The target is RNA polymerase subunit sigma-24 from Actinomycetes: MDFSAYVAERRPRLVRTAVLLGCPRADAEDIVQSALLKCYRSWRKVVRADHPDAYVHRVLVTTLYDARKRRWNGELPTEELPESPTADPQWAEGLAVRRALAAMSVDHREVLVLRYFADLSERETALALGVAPGTVKSRTSRALAALAPLVEATDAH

The starting design is a 93-residue minibinder: SDDLADYLLNSADDEDLAEALGLLYMLARQVREIAKFGPAGKERFRREVEREIRELEAADAADDGDDAEGRAAARRRRFRIRVLRRVLEILDA

Folding the sequences together gives this model.
Amino acid sequence: MDFSAYVAERRPRLVRTAVLLGCPRADAEDIVQSALLKCYRSWRKVVRADHPDAYVHRVLVTTLYDARKRRWNGELPTEELPESPTADPQWAEGLAVRRALAAMSVDHREVLVLRYFADLSERETALALGVAPGTVKSRTSRALAALAPLVEATDAH
Amino acid sequence: SDDLADYLLNSADDEDLAEALGLLYMLARQVREIAKFGPAGKERFRREVEREIRELEAADAADDGDDAEGRAAARRRRFRIRVLRRVLEILDA
Repeated sequence: MDFSAYVAERRPRLVRTAVLLGCPRADAEDIVQSALLKCYRSWRKVVRADHPDAYVHRVLVTTLYDARKRRWNGELPTEELPESPTADPQWAEGLAVRRALAAMSVDHREVLVLRYFADLSERETALALGVAPGTVKSRTSRALAALAPLVEATDAH
Repeated sequence: SDDLADYLLNSADDEDLAEALGLLYMLARQVREIAKFGPAGKERFRREVEREIRELEAADAADDGDDAEGRAAARRRRFRIRVLRRVLEILDA
């Protein structure tokens, strides 16, 4: 797998993934570029890994964590989303999930984003976060349970 | 201001994000419904989910449609299978 082809195909989603993991939007392109440069320097190691996408996401996650320590320390991007009047049930559904993602803990948001937006398996997510697969399973279960009441509030109206 | 909140509001036309949000919405609803089941109810629901996966996989393997409508139907089947496999994970939790 060629590095240039990998970047062309995956960079836009990696940028969105970084933002969903809490990276300020203004920094997301630079954070992803930094992570991809690290992957480039080890590209043979990346492509020989059992899970190349997990390896790339591990580098992304660690690059993001290092940036938080230095520049974004103590930043908590929690703000209530504006309520929109809606006649469309799909918009109401999406708004509920968006509100829930913005409000949930970092640990819960990370597993949901990697599992369901980045579409990594439990094992790949475990590798990306540097935790045991059982930890991913239990965190995912708790994160979905935390999401469920917020979705029910939307259904009640 | 909260960059995550602004991103989520200003990305309403992002199809990949919309699909992932739809998946999360469906799974959150399933968590609520599964929590209402006793052990026998969970086992019955698991069997129903497994049956639907098998039916969808058989339909996908038999699908020979290659026009735009056939490709769209195949994508919907594969998305449904993806949802149902995630539901099995919730049942195992």

The site is mostly helical. The binder's second helix lies along a nonpolar surface that includes target V97, L112, Y116, F117, L144 and L147, while its first and fourth helices contact the flanks. Charged target residues, among them R13, R16, R115, D119 and E152, line the edges.

All structures and effects on binding described here are computed, not measured. Each round mutates the best design so far, called the template, and is compared with it.

## Round 1: L17R and D92K

Binder L17 rests against target L20 and F117, and binder D92 grazes target K137. This variant's predicted engagement with the target fades. The binder shifts, with R17 lying against target R16 and K92 making no lasting contact. Losing a nonpolar contact and bringing positive charges together could both be costly, though the mutations are not tested separately.

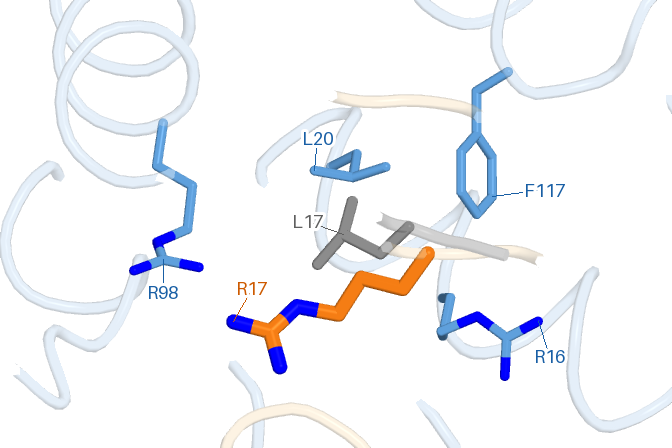
L17R near target R16, L20, R98 and F117, with the old side chain in gray, the new one in orange and target residues in blue. In every panel, a dashed line is a polar contact in that particular model; a bond that most other predictions lack is treated as absent in the text.

## Round 2: L24F

Binder L24 sits among target V97, L112, Y116 and L147. Phenylalanine here weakens predicted binding. The ring reaches target L101 but gives up L147, and binder L17 and V31 lose contacts too. The larger, stiffer side chain probably disturbs the fit of the surrounding helix.

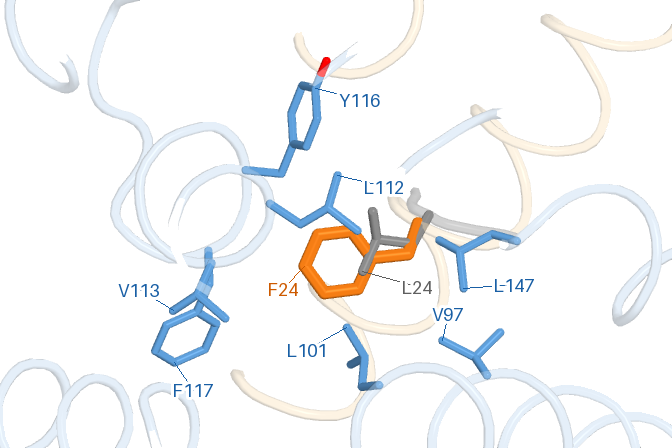
L24F among target V97, L101, L112, V113, Y116, F117 and L147.

## Round 3: D14N

Binder D14, in a loop, forms a salt bridge with target R16. Introducing D14N is expected to leave binding about intact. N14 keeps no regular contact, but the binder repositions and its D13 meets R16. The neighboring acid may be compensating for the lost charge.

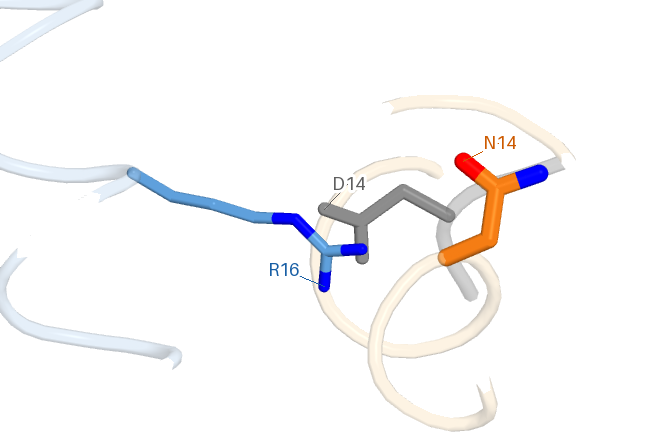
D14N beside target R16.

## Round 4: D2E and L21A

Binder D2 hydrogen-bonds to the backbone of target T78 and E79, and binder L21 leans on target V97 and R98. The variant's modelled engagement remains roughly steady. E2 retains a hydrogen bond to E79, and A21 still touches V97. Unless the mutations offset each other, neither the T78 contact nor leucine's full bulk seems essential.

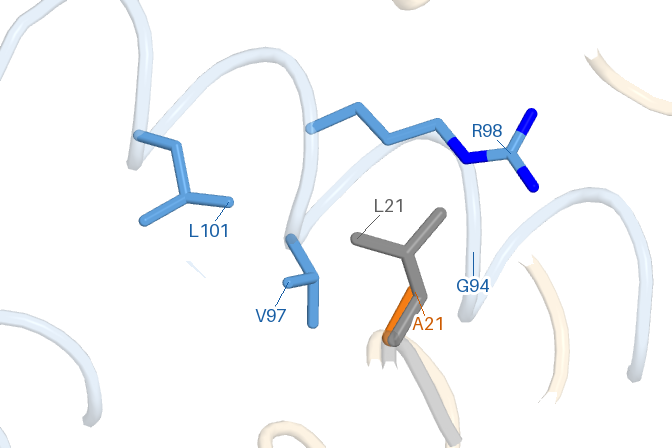
L21A near target G94, V97, R98 and L101.

## Round 5: D16L

Binder D16 forms salt bridges with target R13 and R16. D16L leaves predicted binding much as it is. Leucine loses the bridges but lies along R16. Exposed salt bridges often contribute little because water competes for the charges, so a nonpolar contact may be a fair exchange.

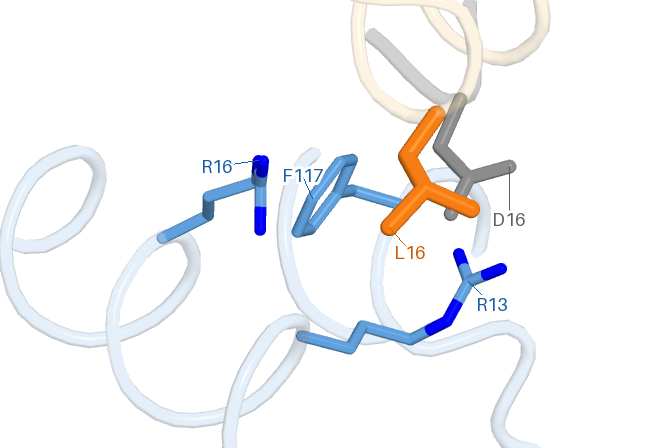
D16L near target R13, R16 and F117.

## Round 6: Y7Q and A28E

Binder Y7 contacts target V19, L20 and R25, and binder A28 sits against target L147. Introducing the pair is predicted to lower binding sharply. The binder cannot be placed reliably, so its new contacts are unknown. Forcing a longer, charged side chain against L147 is a plausible cause, but losing the tyrosine ring may also matter.

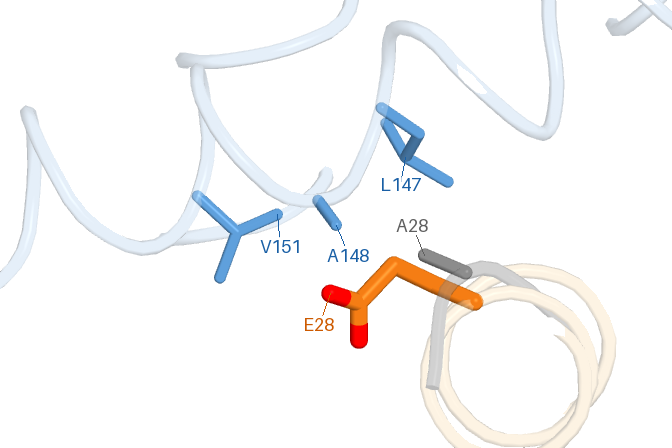
A28E near target L147, A148 and V151.

## Round 7: L27H and E89D

Binder L27 lies against target Y116. Binder E89 forms a salt bridge with target R115, close to the like charge of target E122. The variant's computed engagement declines. H27 keeps the Y116 contact and adds a hydrogen bond, while D89 preserves the bridge. These contacts do not explain the decline, and either mutation could be responsible.

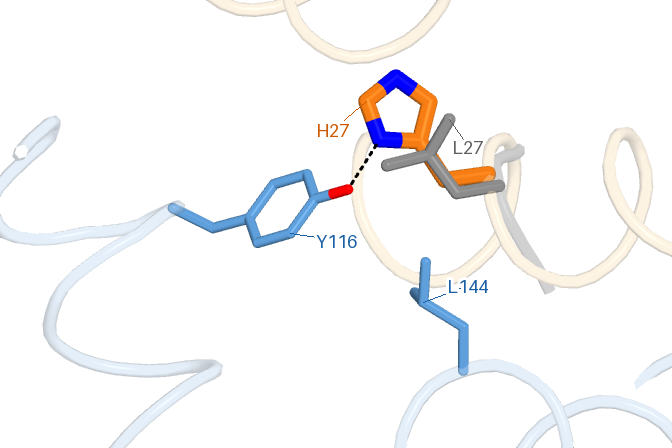
L27H near target Y116 and L144.

## Round 8: G22L

Binder G22, in the second helix, has no regular contact with the target. G22L strengthens predicted binding, and this variant becomes the template. The leucine brushes target W91, and neighboring binder L21 gains a contact with target G94. Leucine also favors a helix far more than glycine does, so the gain may come from a steadier helix as well as the added nonpolar surface.

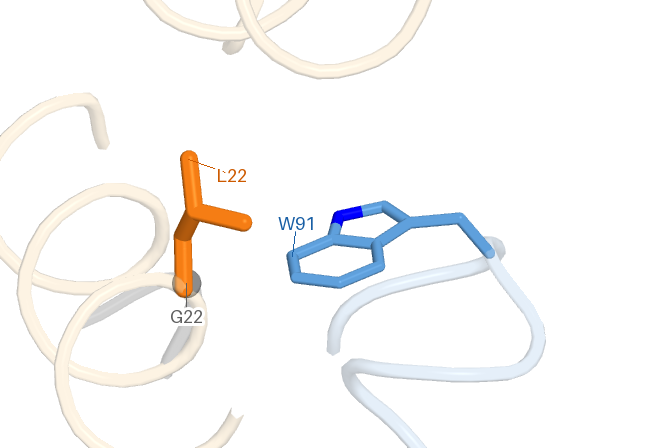
G22L beside target W91.

## Round 9: Y7A and R32Y

In the new template, binder Y7 has no persistent target contact, while binder R32 touches target A148 and forms a salt bridge with E152. Introducing these mutations is expected to lower binding. A7 stays out of contact, Y32 lies against target V151 and E152, and binder Y25 loses its hydrogen bond to target D155. The lost polar interactions may outweigh the new packing, although Y7A could contribute.

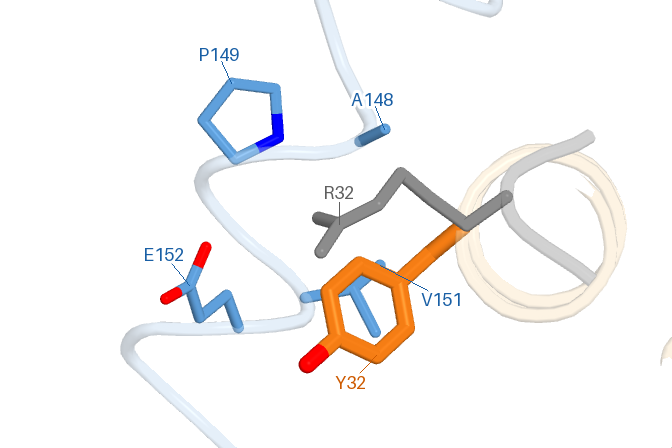
R32Y near target A148, P149, V151 and E152.

## Round 10: L24Q

Binder L24 still nestles among target V97, L112, Y116 and L147. The L24Q variant's predicted engagement falls steeply, and no trustworthy binding arrangement emerges. Glutamine is near leucine in size, but its amide needs hydrogen-bond partners that this largely nonpolar pocket probably cannot supply. Together with L24F, this suggests that both shape and nonpolar character matter here.

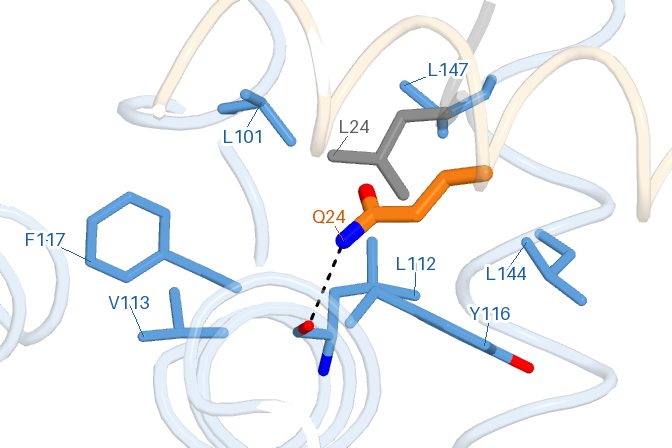
L24Q among target L101, L112, V113, Y116, F117, L144 and L147.

## Round 11: L24T and L27F

Binder L24 occupies that same pocket, and binder L27, one turn along, touches target Y116 and L144. Together the mutations greatly weaken predicted binding, leaving the binder's placement uncertain. Threonine is shorter and more polar than leucine, so its effect would fit the earlier results at position 24. Crowding by F27 may also play a part.

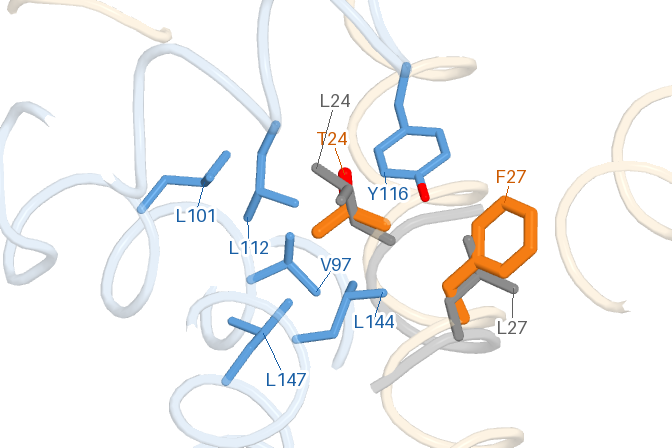
L24T and L27F near target V97, L101, L112, Y116, L144 and L147.

## Round 12: L17I and D92L

Binder L17 contacts target L20 and F117, and binder D92 only skims target K137. Introducing this pair will lower binding, by the prediction. I17 touches target R16 and L20 but misses F117, and L92 finds no lasting partner. Both replacements tried at position 17 lose F117, which may favor leucine's shape in this template. Both also come with the loss of D92, so the cause stays open.

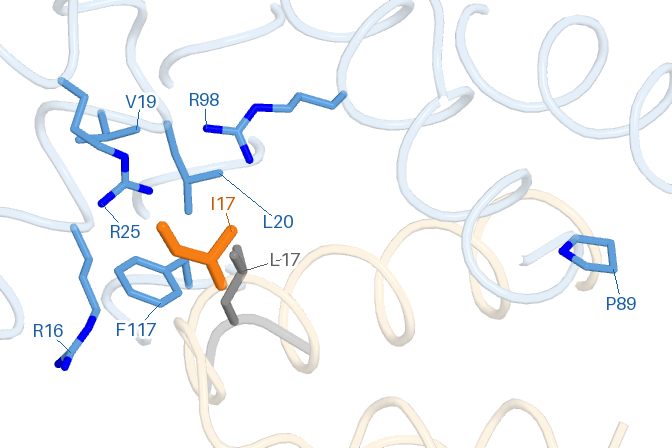
L17I near target R16, V19, L20, R25, P89, R98 and F117.

## Round 13: L21F and E89D

Binder L21 now touches target P89, W91, G94 and V97, while binder E89 pairs with target R115. The variant's modelled engagement fades. F21 keeps W91 and V97 and reaches R98, but loses P89 and G94, while D89 holds the salt bridge. The ring may be too bulky for a place that tolerated alanine. However, E89D also appears in round 7, so the shorter acid could explain both declines.

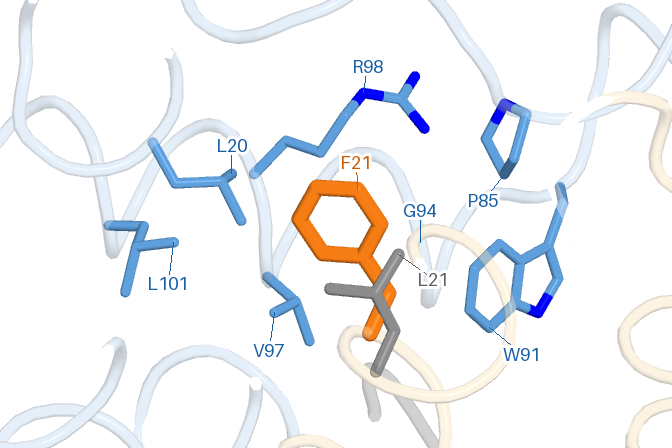
L21F near target L20, P85, W91, G94, V97, R98 and L101.

## Round 14: A20F and A93D

Binder A20 touches target F117, and the terminal binder residue, A93, makes glancing contact with target K137 and S141. These mutations strengthen predicted binding, and the template takes on both.

The binder settles into a shifted position, with F20 reaching target L20, L101, L112, V113, Y116 and F117. Binder D93 forms a salt bridge with K137, despite the nearby negative charge of target E122. Binder L24 gains target L101, while binder L17 gives up F117. The ring appears to fill a nonpolar hollow that alanine left open, but its contribution cannot be separated from that of the new salt bridge.

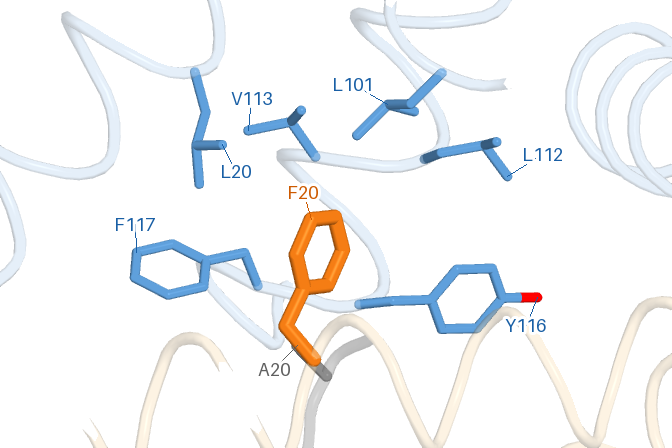
A20F among target L20, L101, L112, V113, Y116 and F117.

## Round 15: A12E

Binder A12, in a loop, lightly touches target P85 and D88. Introducing A12E is expected to leave binding essentially intact. E12 holds no contact with the target. Farther away, binder R32 trades its contact with target A148 for a salt bridge with D155. The glutamate probably stays in water, where its charge matters little.

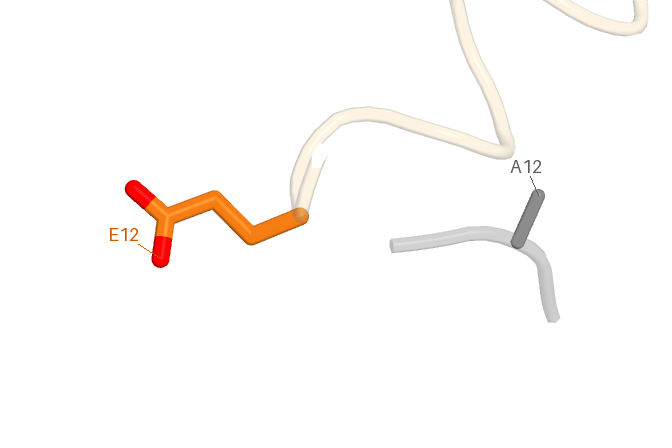
A12E with the old binder laid onto the new pose and no target residue near enough to be drawn.

## Round 16: E48Q

Binder E48, in the third helix, makes no sustained contact with the target. The E48Q variant's predicted engagement holds about steady. Q48 likewise stays clear, which is probably why removing the charge matters little. Binder A28 and V31 lose contacts with target A148 and A145 at no evident cost.

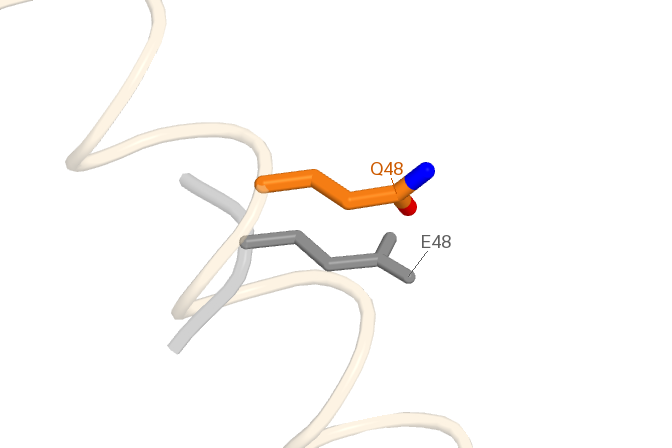
E48Q, with no target residue near enough to be drawn.

## Round 17: A12E and E48Q

The previous two mutations are combined, replacing binder A12 at the fringe of target P85 and D88, and binder E48 away from the interface. The pair leaves computed binding about as it is. Neither new side chain keeps hold of the target, consistent with their behavior alone, and neither is carried forward.

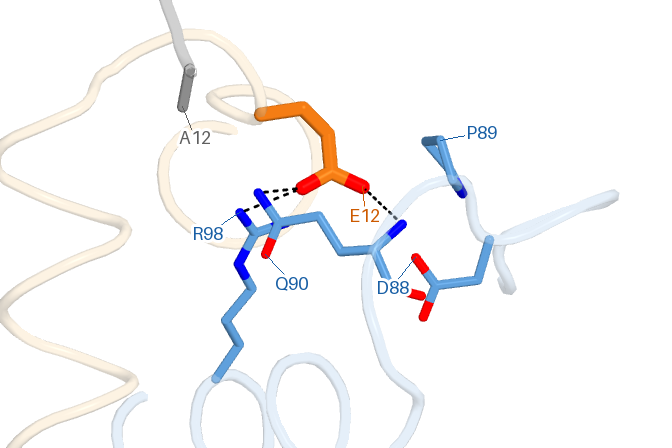
A12E near target D88, P89, Q90 and R98, with the old binder laid onto the new pose.

## What the target wants from a binder

The best design is the round 14 variant, carrying A20F, G22L and A93D: SDDLADYLLNSADDEDLAEFLLLLYMLARQVREIAKFGPAGKERFRREVEREIRELEAADAADDGDDAEGRAAARRRRFRIRVLRRVLEILDD

Its interface is modelled with confidence, and it is predicted to bind far better than the starting design.

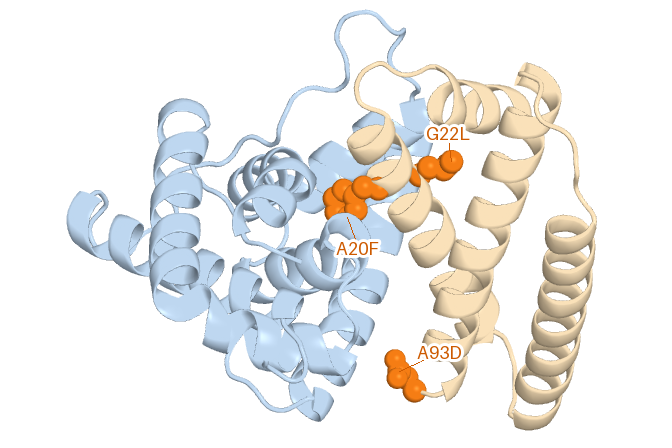
The whole final complex, with the target in pale blue, the binder in pale orange and the side chains that differ from the start as orange spheres.

The predictions favor a closely fitted nonpolar face on the binder's second helix. The clearest requirement is leucine at binder position 24, facing target V97, L101, L112 and Y116. Phenylalanine at binder position 20 fills the adjoining hollow by target V113 and F117, and leucine is preferred over glycine at binder position 22, beside target W91. Binder L21, Y25, L27, A28 and V31 extend this face, although position 21 appears to tolerate a smaller residue.

Around the core, the favored design matches the target's charges. Binder R32 pairs with target E152, binder R82 and R86 with target D119, binder E89 with target R115, and binder D93 with target K137. None of these is tested alone. Binder D14 and D16 can each lose their charge with little predicted effect, and positions 12 and 48 tolerate the substitutions tried.

Above all, the predictions argue against a polar or bulkier side chain at binder position 24. On the less direct evidence of paired mutations, they also discourage a charge at 28, replacing the leucines at 17 and 27, an aromatic ring at 21 or 32, and shortening the acid at 89.